An antibody Fv against tropinone reductase

The binder covers a helix of tropinone reductase, the loop leading into it, and a neighbouring strand with the residues just beyond. Along the helix, aliphatic side chains lie beside polar and charged ones. The target comes from flowering plants (Mesangiospermae), and the sequence used may be only part of the protein.

Target sequence: MDGFSKDKRWNLQGMTALVTGGTKGIGYAIVEELAGLGARVHTCSRTITELNDCLLEWKAKGFRVTGSVCDVSNQAQREKLLNAVSSEFNGKLNVLIFQS

Starting design: VH: DVQLQESGPSLVKPSQTLSLTCSVTGDSISGGGWSWIRKFPGNRLEYMGYVFNEEYAYYNPSLKSRISITRDTSKNQYYLDLNSVTTEDTATYYCANGSGEYWGQGTLVTVSA VL: DIVLTQSPATLSVTPGNSVSLSCRASQSSDGEVHWYQQKSHESPRLLIKFDSQRMSGIPSRFSGSGSGTDFTLSINSVETEDFGMYFCQQETVDSVTFGGGTKLEIK

Every structure and binding outcome here comes from computation, not measurement. Binder residues carry the prefix VH or VL and are numbered sequentially along each chain; unprefixed residues belong to the target.

At the outset, VH faces I48, L51, N52, L55 and K59 on the helix, while VL covers R46, T47, T49, E50 and D53 and reaches the strand at V69 and C70. Each design is made from the best so far, called the working design, and judged against it.

1. The effect of VH F52L with VH E101T on predicted binding is a large improvement. In CDR-H2, the phenylalanine spreads over I48, L51, L55 and G67, whereas the leucine meets L51 and S68. A smaller side chain may sit more comfortably between helix and strand. VH 101 has no lasting target contact in either form, although removing its negative charge could matter indirectly. The credit cannot be divided, and both changes enter the working design.

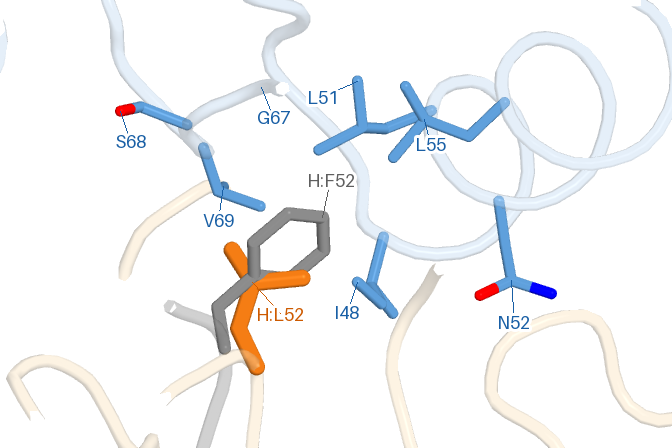
VH F52L beside I48, L51, L55, G67 and S68, with the old side chain gray, the new one orange and target residues blue. These views use one predicted model apiece and draw its polar contacts as dashes; the text counts only contacts that most of the models share.

2. Swapping in VH Y56S and VH G98A is expected to make a stronger binder. The tyrosine's contact with K80 goes, and the serine replaces it with nothing. In CDR-H3, the glycine only grazes the helix, but the alanine rests against I48 and N52. Next door, VH S99 trades contact with T49 for a hydrogen bond to N52. The added methyl plausibly fills a small gap, though it is not tested alone. Both changes are carried forward.

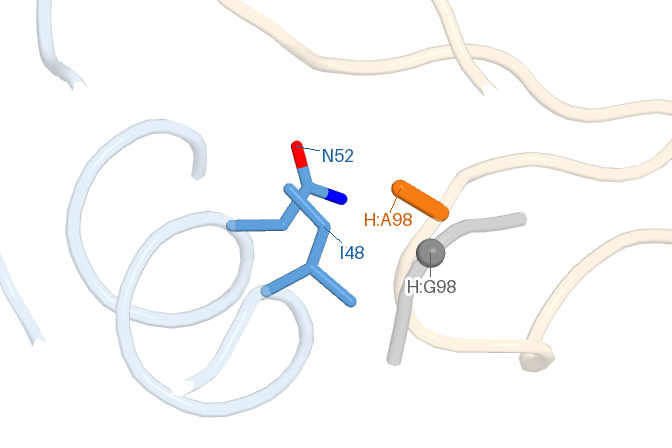
VH G98A with target residues I48 and N52.

3. With VL D30Q, the modelled interaction is essentially undisturbed. This CDR-L1 aspartate forms a salt bridge with R46, while the neutral glutamine merely brushes R46 and T47. VH S99 gains contact with T49 and N52. The bridge may be worth little, as is common when water competes for both charges. The working design stays as it is.

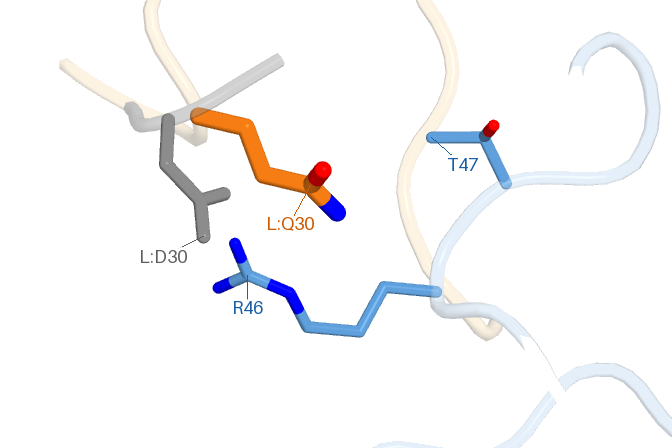
VL D30Q with target residues R46 and T47.

4. The predicted effect of VH L52K with VH S99N is severely detrimental. No reliable pose emerges, so the new contacts are unknown. In the working design, the leucine lies against I48 and L51, and the serine hydrogen-bonds to N52 and to the side chain and backbone of D53. Lysine would bring charge to a nonpolar patch, and asparagine may be too large for the serine's place. Either could be responsible, and neither is kept.

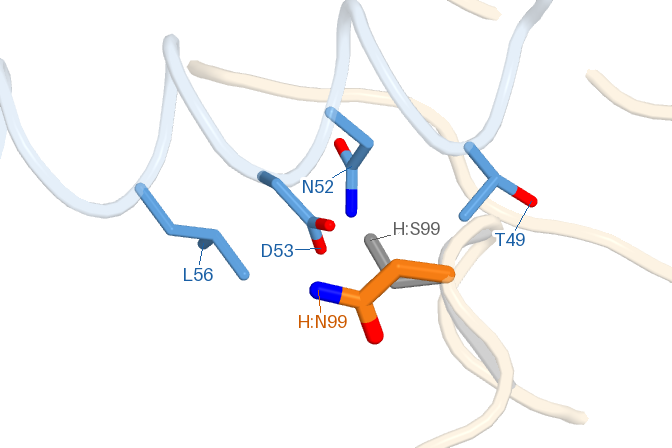
VH S99N, laid onto the earlier design's pose, with T49, N52, D53 and L56.

5. VL D30N appears to have no appreciable effect on computed binding. Asparagine preserves the aspartate's shape without its charge, and the salt bridge to R46 gives way to faint contact with R46 and T47. Both amides are thus tolerated, which suggests that this charge pair is dispensable. The working design retains the aspartate.

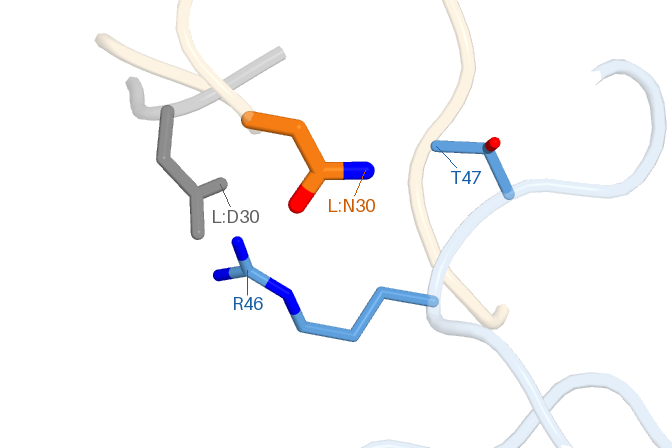
VL D30N with target residues R46 and T47.

6. The variant with VH D27G and VL F50V performs worse than the working design in prediction. Glycine forfeits the salt bridge to K59, and the backbone hydrogen bonds from VH S28 and VH S30 to that lysine also vanish. In CDR-L2, the phenylalanine covers T49 and E50, but valine scarcely reaches E50. New contacts, including a hydrogen bond from VL E32 to T47, evidently do not compensate. The cost could arise at either site, and both changes are dropped.

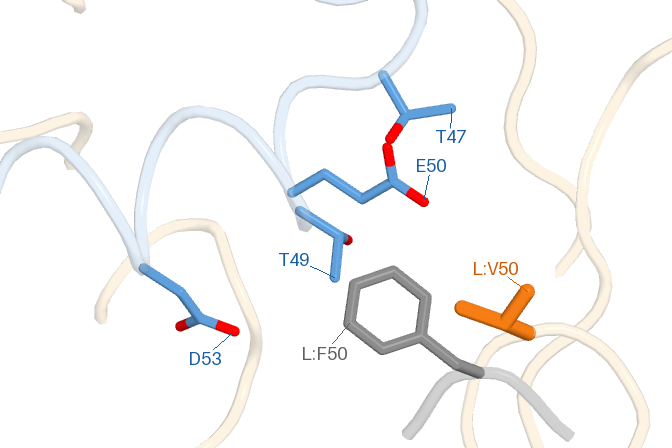
VL F50V with target residues T47, T49, E50 and D53.

7. The effect of VH S99R on predicted binding is a large reduction. Arginine forms a salt bridge with D53, but the serine's hydrogen bonds to N52 and D53 are lost. VH A98 also leaves N52, and VH S30 loses its bond to K59. This single change suggests that close fit matters more here than complementary charge, with the long side chain probably unseating its neighbours. The serine stays.

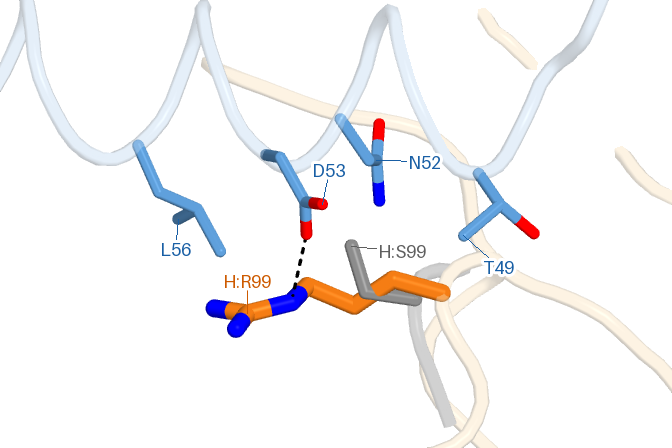
VH S99R with target residues T49, N52, D53 and L56.

8. Swapping in VH L52F and VH A98G, both starting residues, leaves a weaker binder in the model. Phenylalanine adds L55 to the leucine's contacts with I48 and L51, while glycine withdraws from I48 and N52. The hydrogen bonds from VH S99 to N52 and from VH S30 to K59 disappear. The leucine and alanine therefore help as a pair, although their separate shares remain unknown, and the working design keeps them.

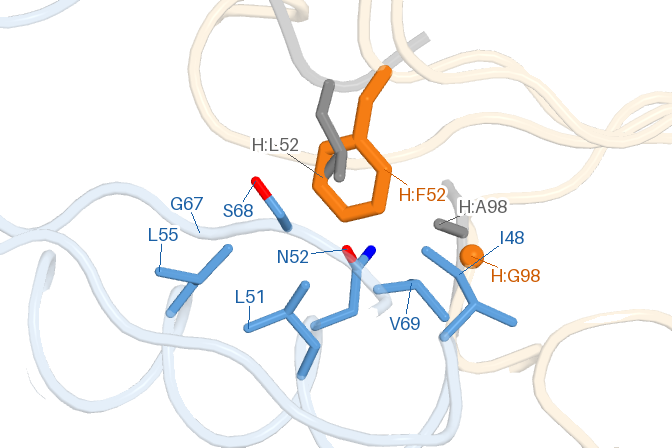
VH L52F and VH A98G with I48, L51, N52, L55 and the strand from G67 to V69.

9. With VH Y50M and VH S99T, the computed interaction is badly undermined. Methionine touches I48 as the tyrosine does, but VH L52 and VH A98 lose that residue while VH Y47 and VH Y58 gain it. Threonine lies against T49, N52 and D53 without the serine's hydrogen bonds, despite having a hydroxyl. Its extra methyl may spoil the geometry, though the lost aromatic ring could also be to blame. Neither change is retained.

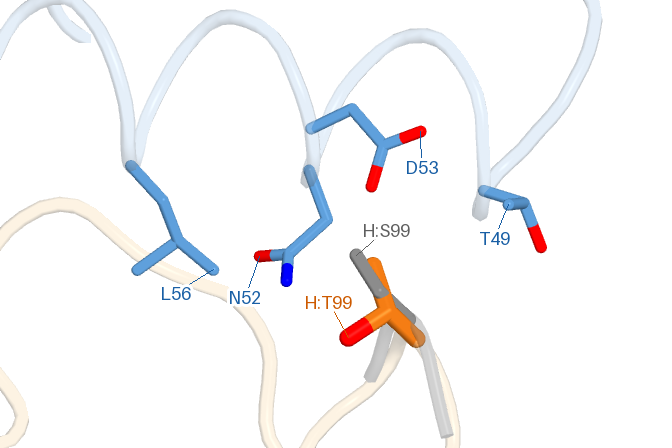
VH S99T with target residues T49, N52, D53 and L56.

10. The modelled effect of VH D27K with VH L52Y is strongly detrimental. Lysine touches L56 instead of pairing with K59, and the CDR-H1 backbone bonds to K59 are lost, as might follow from bringing like charges together. Tyrosine keeps I48 and hydrogen-bonds to the backbone of G67 and V69, but gives up L51. The VL D30 bridge to R46 also breaks. The new hydrogen bonds do not rescue the pair, which is set aside.

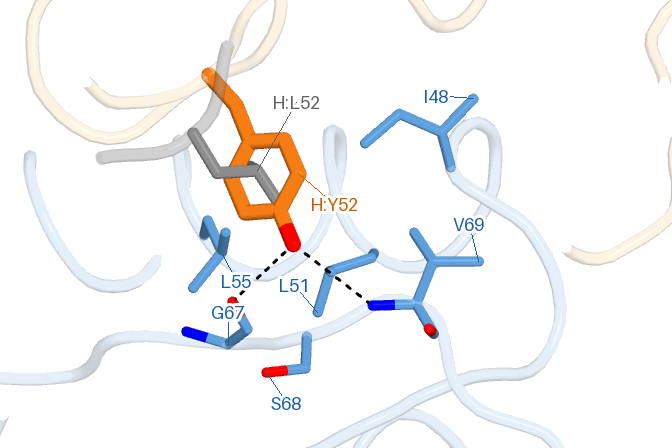
VH L52Y with I48, L51, L55, G67 and V69.

11. VH S28E with VH G33W appears to impair predicted binding greatly. The backbone hydrogen bonds from VH 28 and VH 30 to K59 go, as does the glycine's backbone bond to N52. Tryptophan settles against I48, and VH L52 loses both I48 and L51. The indole probably crowds a place where the main chain needs to approach the helix. The working design is unchanged.

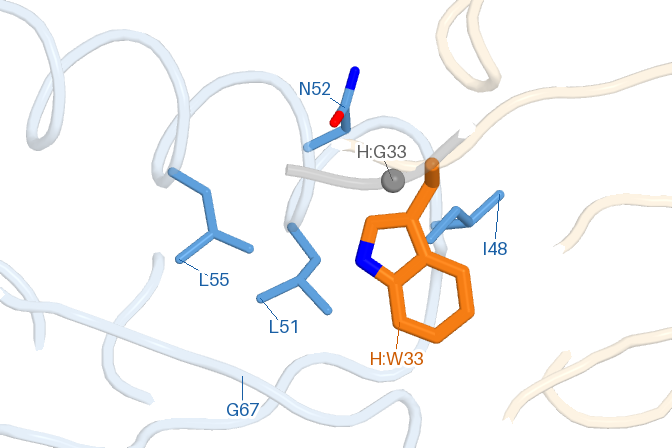
VH G33W with I48, L51, N52, L55 and G67.

12. The variant with VH N97T and VH S99I is predicted to perform far worse than the working design. The asparagine's slight contact with N52 and L56 disappears. Isoleucine touches T49 and N52 but has no hydroxyl to reproduce the serine's bonds, and VH A98 parts from N52. Every replacement at VH 99 is larger than serine and accompanies a large loss, although only arginine is tested alone. Both changes are discarded.

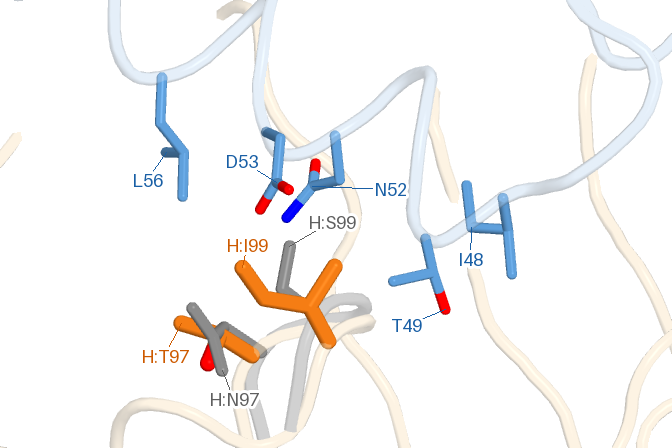
VH S99I and VH N97T with I48, T49, N52, D53 and L56.

13. The effect of VH S28E with VH G31I on computed binding is neutral. The backbone bonds from VH 28 and VH 30 to K59 are again lost, while isoleucine turns the glycine's marginal contact into a firmer one with L55 and K59. The two effects may cancel, or both may be small. That the glutamate is tolerated here points to VH G33W as the likelier cause of the loss in design 11. Neither change is adopted.

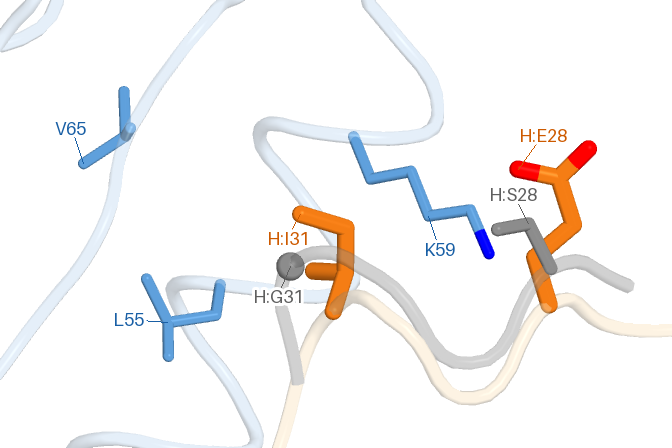
VH G31I and VH S28E with L55, K59 and V65.

14. Swapping in VH G32L is expected to strengthen binding. The glycine lies only loosely near N52 and L55, whereas leucine nestles against L55, L56 and K59. Covering these leucines, and presumably the aliphatic stem of the lysine, is the likely benefit, and the CDR-H1 bonds to K59 survive. The gain comes even though VH L52 loses contact with I48 and L51. This becomes the working design.

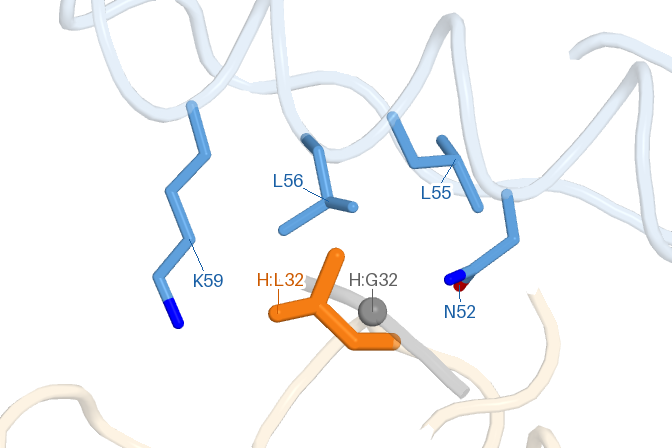
VH G32L with target residues N52, L55, L56 and K59.

15. With VH A57T and VL E32D, the predicted interaction is about as strong as before. VH 57 makes no persistent target contact as either residue. In CDR-L1, the shorter aspartate finds a hydrogen bond to T47 that the glutamate lacks, but VH S99 loses its bond to the D53 backbone. One polar contact may simply offset the other, and the changes are not kept.

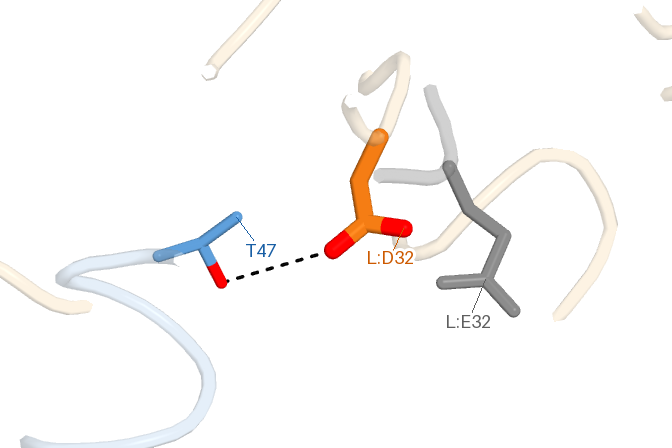
VL E32D with target residue T47.

Design 14 is the best overall, with a confidently modelled interface and predicted binding far better than at the start. It carries G32L, F52L, Y56S, G98A and E101T, all in VH.

Final design: VH: DVQLQESGPSLVKPSQTLSLTCSVTGDSISGLGWSWIRKFPGNRLEYMGYVLNEESAYYNPSLKSRISITRDTSKNQYYLDLNSVTTEDTATYYCANASGTYWGQGTLVTVSA VL: DIVLTQSPATLSVTPGNSVSLSCRASQSSDGEVHWYQQKSHESPRLLIKFDSQRMSGIPSRFSGSGSGTDFTLSINSVETEDFGMYFCQQETVDSVTFGGGTKLEIK

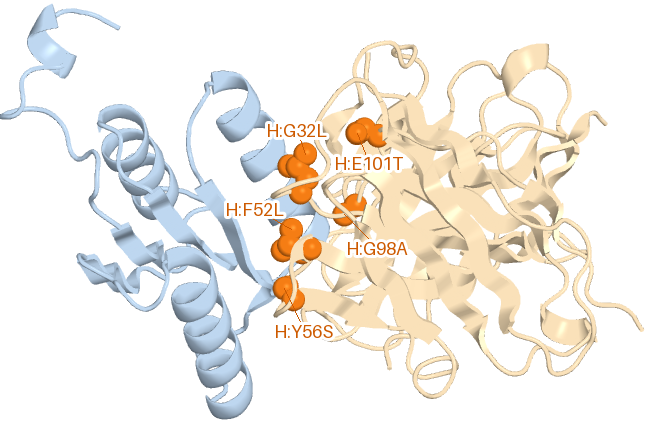
The final complex, with the target pale blue, the binder pale orange and side chains that differ from the start as orange spheres.

Against this target, the predictions favor a close fit along the helix from I48 to K59. They favor leucine at VH 32 over L55 and L56, alanine at VH 98 against I48 and N52, and serine at VH 99 to hydrogen-bond with N52 and D53. Glycine at VH 33 lets the backbone reach N52, and aspartate at VH 27 pairs with K59. Leucine is the preferred residue at VH 52, though it is never tested alone and has no steady contact in the final model.

Aromatic rings at VH 50 and VL 50, covering I48 and T49/E50 respectively, are best retained on the evidence of paired changes. VL K49 pairs with D53, VL E91 hydrogen-bonds to T49, and VL V93 covers V69 to D71 and Q77, but none of these is varied. The charge at VL 30 appears optional. The predictions discourage larger residues at VH 99 and, less certainly, bulk at VH 33 or lysine at VH 27 or VH 52. A new salt bridge or hydrogen bond is unlikely to pay if it disturbs the fit around N52 and D53.